Mutating a minibinder against a TusD homolog

The target was the sulfurtransferase TusD homolog from Paraphotobacterium marinum.

Target sequence: MLIVKYLLIINKASYNSQRIISSLLFAEALLKKDHIIDKVFFYADATTIANKNIYYSSDETNFLEKWVKLSKNYKFELHLCHTAASKRGIVESNTDYLDTNFILSGLSVMSESLLMVDRVVQF

Starting binder sequence: SMERLKKLGMLIAKLIFRGFDDFGDRVNIEIPNPKKRHVMVITVTVDEEDIDELKEIIEDMREDFDKLGVEVEIEKDGATFYAPTKVN

Nothing was measured in the laboratory: every structure and every outcome below is a computer prediction.

The first variant carried I29Q, in the binder's first strand, where I29 made a backbone hydrogen bond to the target's Q122. It ranked far lower than the starting design. The binder could no longer be placed on the target with confidence. Glutamine has the same backbone groups as isoleucine, so the loss probably arose from removing a hydrophobic side chain that held the strand in position.

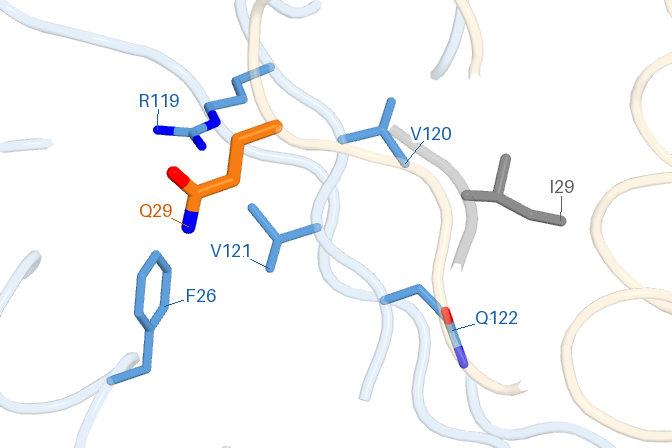
I29Q overlaid on the earlier pose near target V120, V121 and Q122, with the old side chain gray, the new one orange and target residues blue. The close-ups each come from a single predicted structure, whose polar contacts are dashed; some don't hold up in repeat predictions, and the text doesn't count them.

L5F and G9I were made together in the first helix of the starting design, where L5 rested against target L115 and the backbone of G9 hydrogen-bonded to target S111. The pair came out far behind, with no reliable binding geometry. Both mutations added bulk and may have crowded the helix away from the target, though their effects could not be separated.

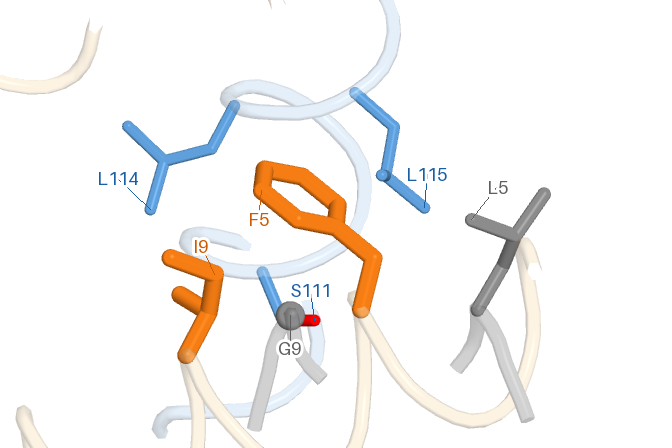
L5F and G9I beside target S111, L114 and L115.

F17E put a charge in the first helix, replacing a ring that touched target F41, Y43, C81, L107 and M110. This variant ranked far higher and became the best design so far. E17 still lay against target Y43, C81 and L107, and added a hydrogen bond to T83. Binder I16 moved from target M110 to Y43, while binder D21 lost its hydrogen bond to Y43. The site may have been more polar than its aromatic residues suggested, suiting a side chain that could pack with its stem and accept a hydrogen bond at its tip. All later variants kept E17.

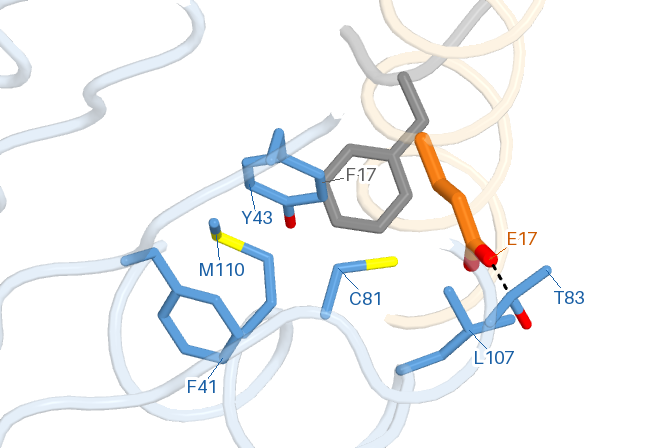
F17E among target F41, Y43, C81, T83, L107 and M110.

R26G removed the side chain of a binder loop residue that had no persistent contact with the target. It ranked far worse than the F17E design, and the prediction gave no dependable complex. Direct contacts did not explain this, but glycine may have made the loop between helix and strand too flexible.

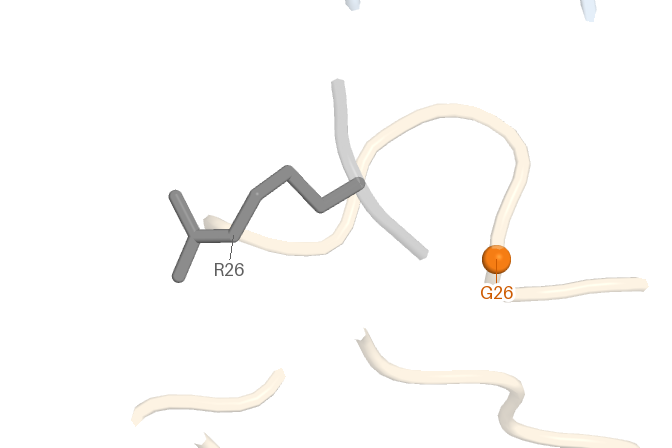
R26G overlaid on the earlier pose, with no target residue close enough to draw.

The next variant combined K14E in the first helix with I31S in the first strand. Binder K14 had leaned on target L107, and I31 on target V120. The combination fell far behind, and its position on the target became uncertain. Serine offered little hydrophobic surface for V120, a plausible cause, although the charge reversal at position 14 could also have contributed.

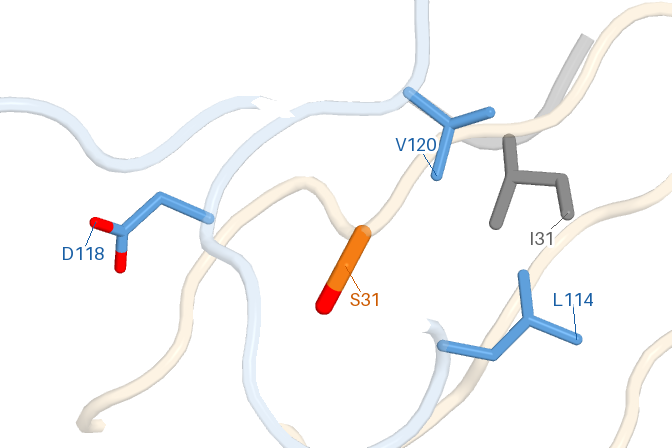
I31S overlaid on the earlier pose near target L114, D118 and V120.

M61F changed a residue of the binder's second helix that made no steady contact with the target. The variant ranked lower. F61 did not engage the target either, yet binder I16 lost its contact with target Y43, and E17 its hydrogen bond to target T83. The rigid ring may have altered the binder's internal packing enough to nudge the first helix.

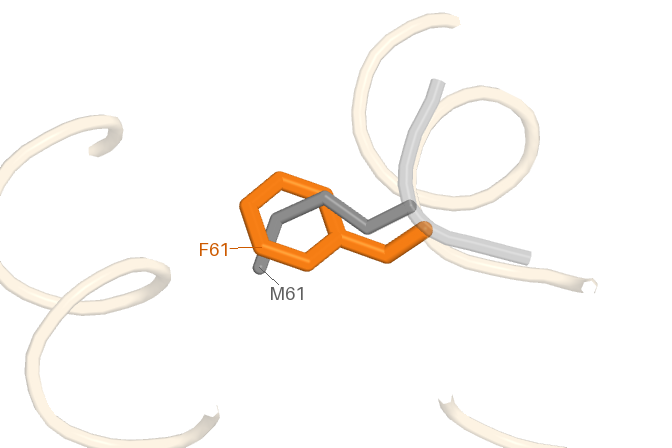
M61F in the binder, with no target residue within drawing range.

P34F replaced a binder loop proline that sat against target V117, D118 and R119. It came out behind the best design so far. F34 only grazed target L114, V117 and D118, and binder K35 lost its contact with V117. The compact proline, which restricts its own backbone, probably fitted the loop to this surface better than a large ring could.

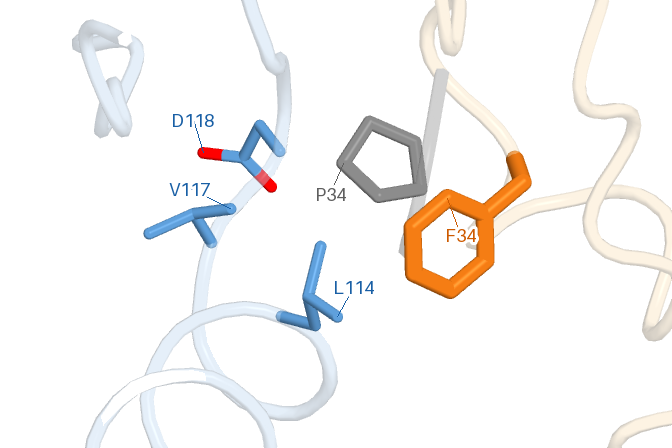
P34F near target L114, V117 and D118, with the old binder overlaid on the new pose.

A13S and G24S each introduced a serine. Binder A13, in the first helix, nestled among target L107, M110 and S111, while G24, in the following loop, made a backbone hydrogen bond to target N11. Together they ranked far lower, leaving no trustworthy pose. A hydroxyl may have been costly in the largely hydrophobic site around position 13, or the loop may have needed a conformation that favored glycine.

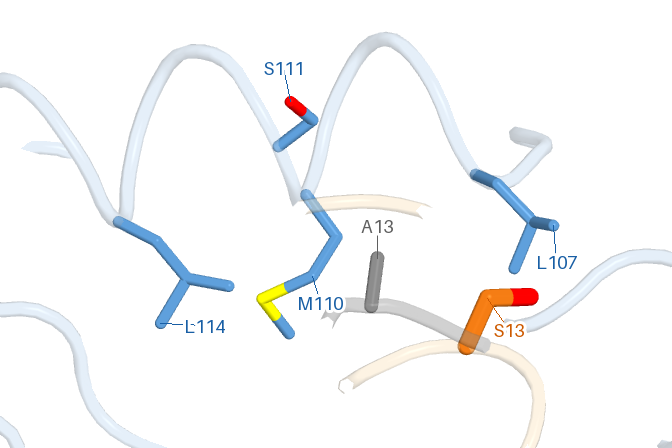
A13S overlaid on the earlier pose near target L107, M110, S111 and L114.

G9T was paired with D25Y. The backbone of binder G9 had bonded to target S111, and loop residue D25 had touched target K12. This variant ranked worse. The binder shifted, with T9 hydrogen-bonding to target S111 and packing against S111, L114 and L115, and Y25 making a backbone hydrogen bond to target Q122. Binder I29 gained contact with target V120, but I16 and E17 both left target Y43. The new contacts apparently did not repay the displacement, which either mutation could have caused.

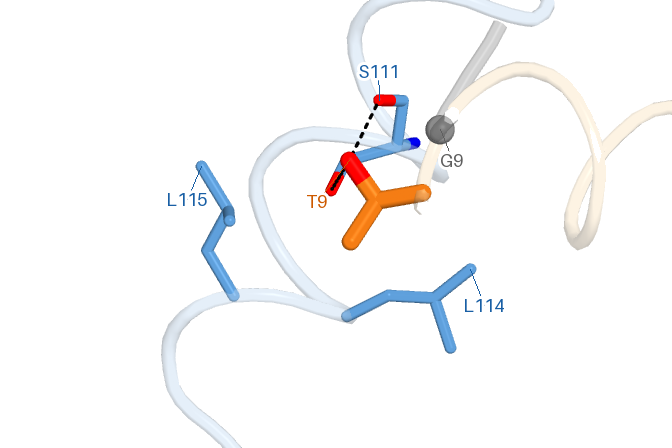
G9T beside target S111, L114 and L115.

A13I enlarged the binder alanine that faced target L107, M110 and S111. On its own, this mutation put the design far behind, and no confident placement emerged. Isoleucine's chemistry suited the leucine and methionine, so size and shape were the likelier problem: the helix seemed to lie too close to the target to admit a branched side chain.

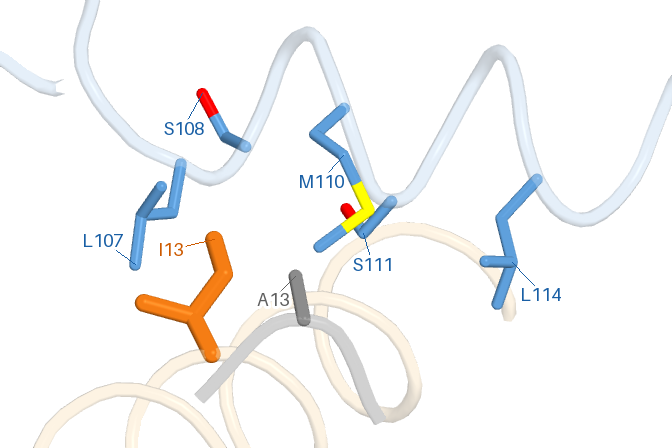
A13I among target L107, S108, M110, S111 and L114.

P34Y returned to the binder proline beside target V117, D118 and R119. The prediction ranked it lower. Y34 formed hydrogen bonds to the backbone of target L114 and V117, while binder V27 lost its backbone hydrogen bond to target Q122. As with phenylalanine, the likely cost was a change in loop shape, for which the added bonds did not compensate.

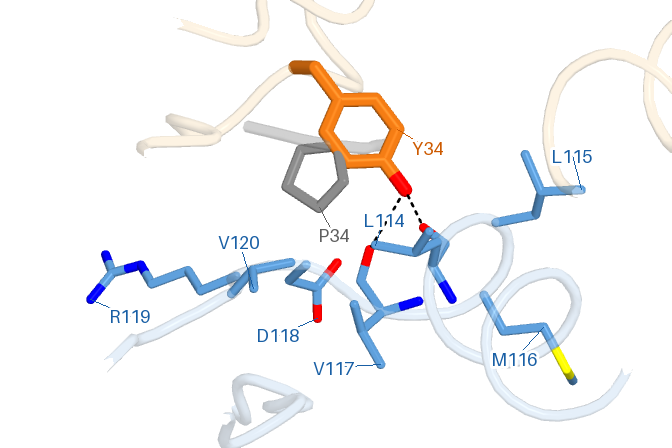
P34Y beside the target stretch from L114 to V120.

M40V shortened a residue in the binder's second strand that only brushed target L114 and L115. It ranked far worse. V40 packed against L114, but the whole binder moved. Binder L8, I12 and I16 gained contacts with target L115, S111 and L107, respectively, whereas M10 lost its hold on target L107, S108 and S111. The long methionine may have acted as a spacer that set the angle of the first helix.

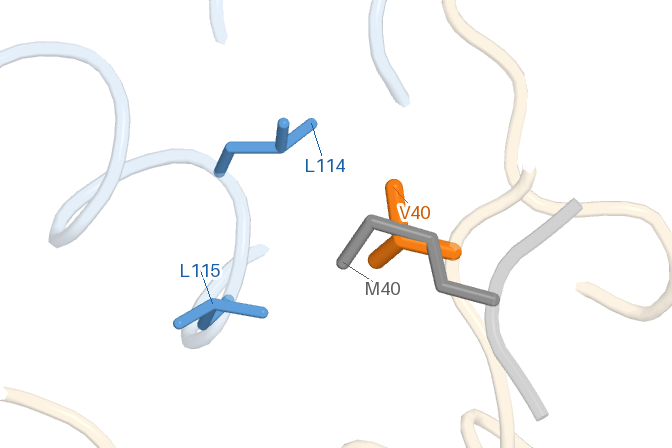
M40V beside target L114 and L115.

F20L changed a ring near the end of the first helix that reached target I9, N11, Y43 and Q122. The variant came out behind. L20 kept N11 and Y43 but reached neither I9 nor Q122. Binder I16 also parted from target Y43, and E17 from target C81 and T83. Leucine was probably too short to span the site.

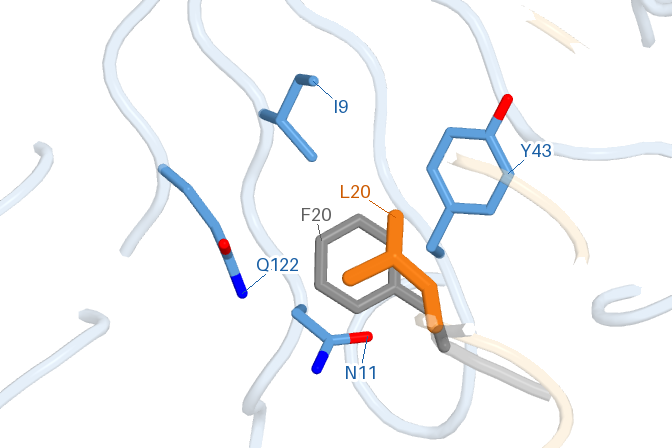
F20L among target I9, N11, Y43 and Q122.

L5K and K35Y were introduced together. Binder L5 had touched target L115, and loop residue K35 had lain against target M116 and V117 while forming a salt bridge with D118. The pair ranked far lower. K5 scarcely met L115, Y35 made no lasting contact, and binder P34 lost target V117. Giving up a hydrophobic contact and a charge pair could account for the result, but the share of each was unknown.

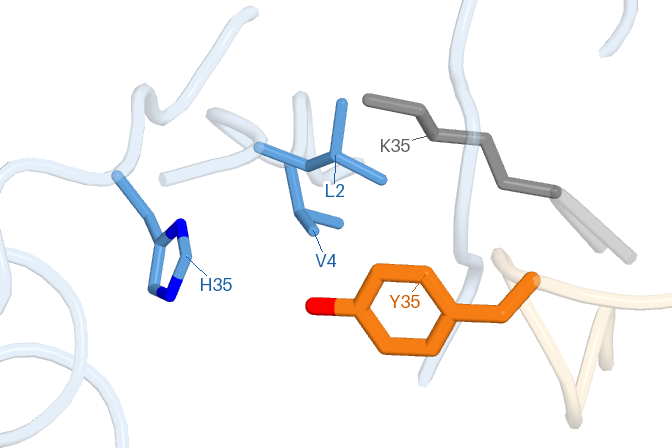
K35Y with target L2, V4 and H35, and the old binder overlaid on the new pose.

G19A added a methyl group in the first helix, at a position with no steady target contact. It ranked higher, and the design with F17E and G19A became the best design so far. A19 remained out of contact, but binder D21 gained a salt bridge with target K87. Alanine favors a helix much more than glycine does, so it probably steadied the turn carrying F20 and D21.

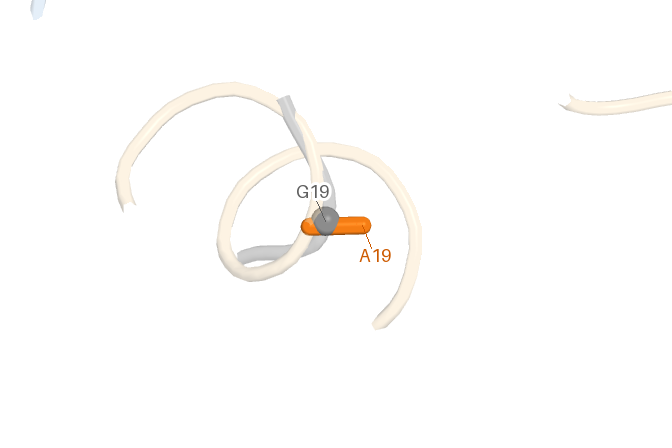
G19A in the binder, with no target residue near enough to show.

On this new background, F20I was combined with P34N. Binder F20 had contacted target I9, N11, Y43 and Q122, and P34 had contacted target V117 and D118. The variant ranked worse. I20 retained only N11 and Y43, and N34 barely reached D118. Binder E30 gained a salt bridge with target R119 and I31 a backbone bond with target V120, but K14 lost target L107 and E17 lost target C81. Both mutations echoed earlier losses at these positions, so either could have been responsible.

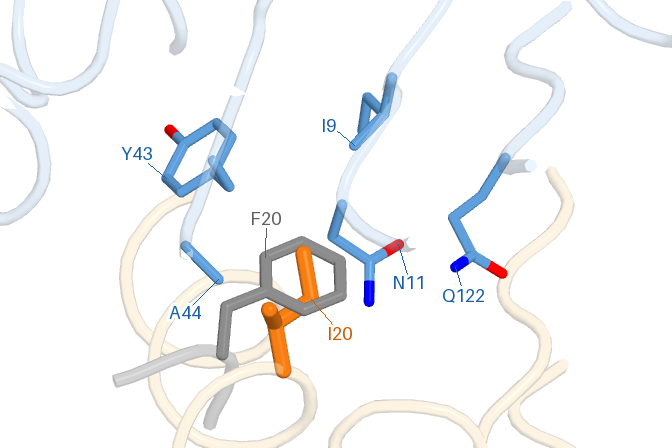
F20I among target I9, N11, Y43, A44 and Q122.

K6Y and M10I both lay in the first helix. Binder K6 had skimmed target S111, while M10 had packed against target L107, S108 and S111 and made a backbone hydrogen bond to S111. The variant ranked about level with the best design so far and was not carried forward. Y6 and I10 reproduced the old contacts, although binder N33 lost a hydrogen bond to target R119. These positions seemed to have room for differently shaped side chains.

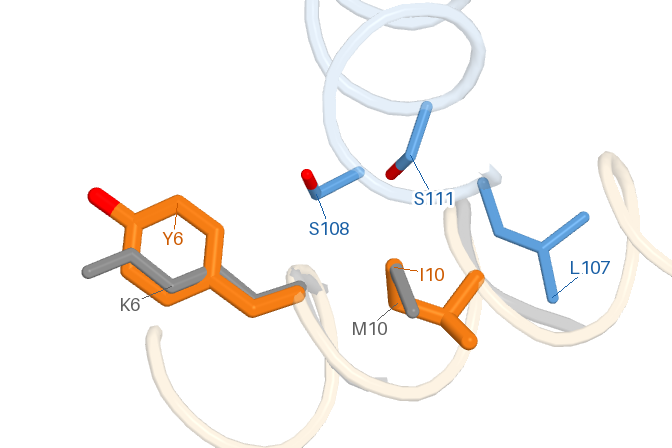
K6Y and M10I beside target L107, S108 and S111.

F65L trimmed a residue in the binder's second helix that had no regular contact with the target. It came out behind in the prediction. L65 likewise stayed out of the interface, but hydrogen bonds from binder V27 to target Q122 and from binder N33 to target R119 disappeared. The effect was presumably indirect, perhaps through looser packing behind the binding face.

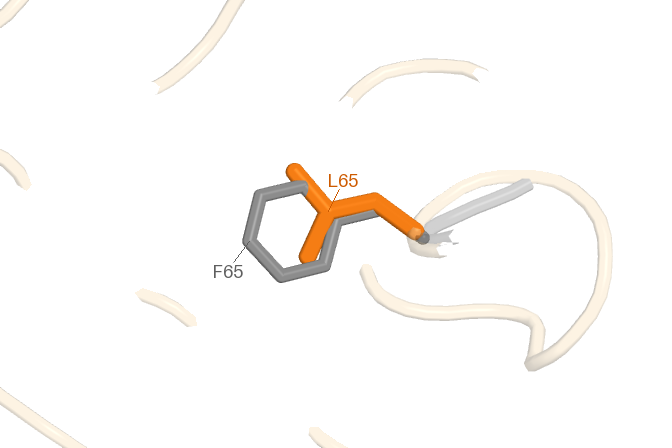
F65L in the binder, with no target residue close enough to appear.

F20M was made together with P32D. Binder F20 had touched target I9, N11, Y43 and Q122, while P32, in the first strand, had made only glancing contact with target D118 and R119. This variant ranked better, and both mutations were kept. M20 held I9 as well as N11 and Y43, which neither leucine nor isoleucine had done, and D32 still barely met the target. Binder I29 and I31 gained backbone-to-backbone hydrogen bonds with target Q122 and V120, respectively. Binder I16 traded target Y43 for I9, and M10 and A13 gave up some packing. Flexible methionine may have supplied the necessary reach, while removing proline may have freed the strand to pair, but neither mutation was tested alone.

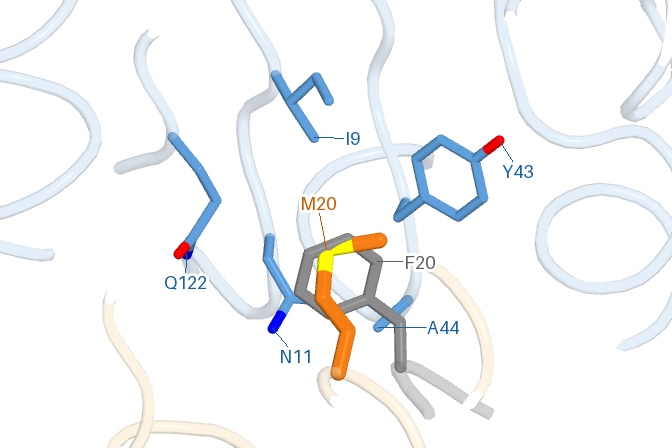
F20M among target I9, N11, Y43, A44 and Q122.

The best design overall therefore carried F17E, G19A, F20M and P32D. It ranked far higher than the starting design, and its interface was predicted with confidence.

Final binder sequence: SMERLKKLGMLIAKLIERAMDDFGDRVNIEIDNPKKRHVMVITVTVDEEDIDELKEIIEDMREDFDKLGVEVEIEKDGATFYAPTKVN

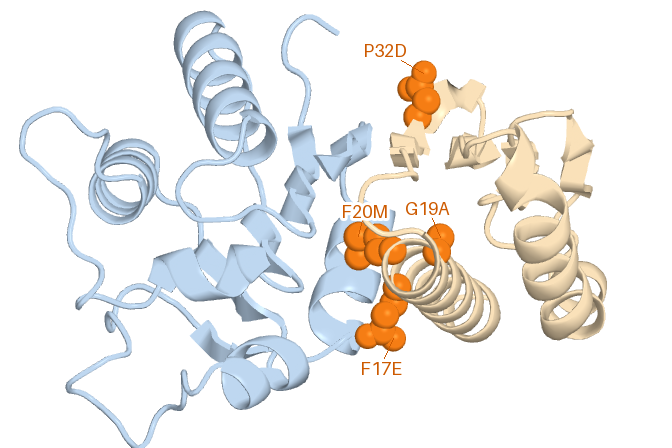
The final complex, with the target pale blue, the binder pale orange and the side chains that differ from the start as orange spheres.

The predictions favored a binder that laid a helix closely along target L107, S108, M110, S111 and L114. Small residues suited binder positions 9 and 13, with the clearest evidence at A13. Around them, hydrophobic side chains at positions 10, 12 and 16 supplied packing, and binder M40 covered target L114 and L115. Glutamate was strongly preferred to phenylalanine at position 17, although its hydrogen bond to target T83 did not persist in the final design and so was unlikely to be the whole explanation. Position 20 did best with a hydrophobic side chain long enough to reach target I9 as well as N11 and Y43.

Beside the helix, the predictions favored a binder strand pairing with the backbone of target V120 and Q122, with isoleucine retained at positions 29 and 31 and binder N33 extending the pairing to target D118. They preferred alanine to glycine at binder position 19, and proline to aromatic residues at 34. They disfavored bulk where the helix ran closest to the target, polar replacements for the strand isoleucines, and the joint loss of binder L5 and K35. The mutations tried at binder R26, M61 and F65 also ranked lower without directly engaging the target, suggesting that the fold supporting the helix and strand needed to be preserved along with the contacts themselves.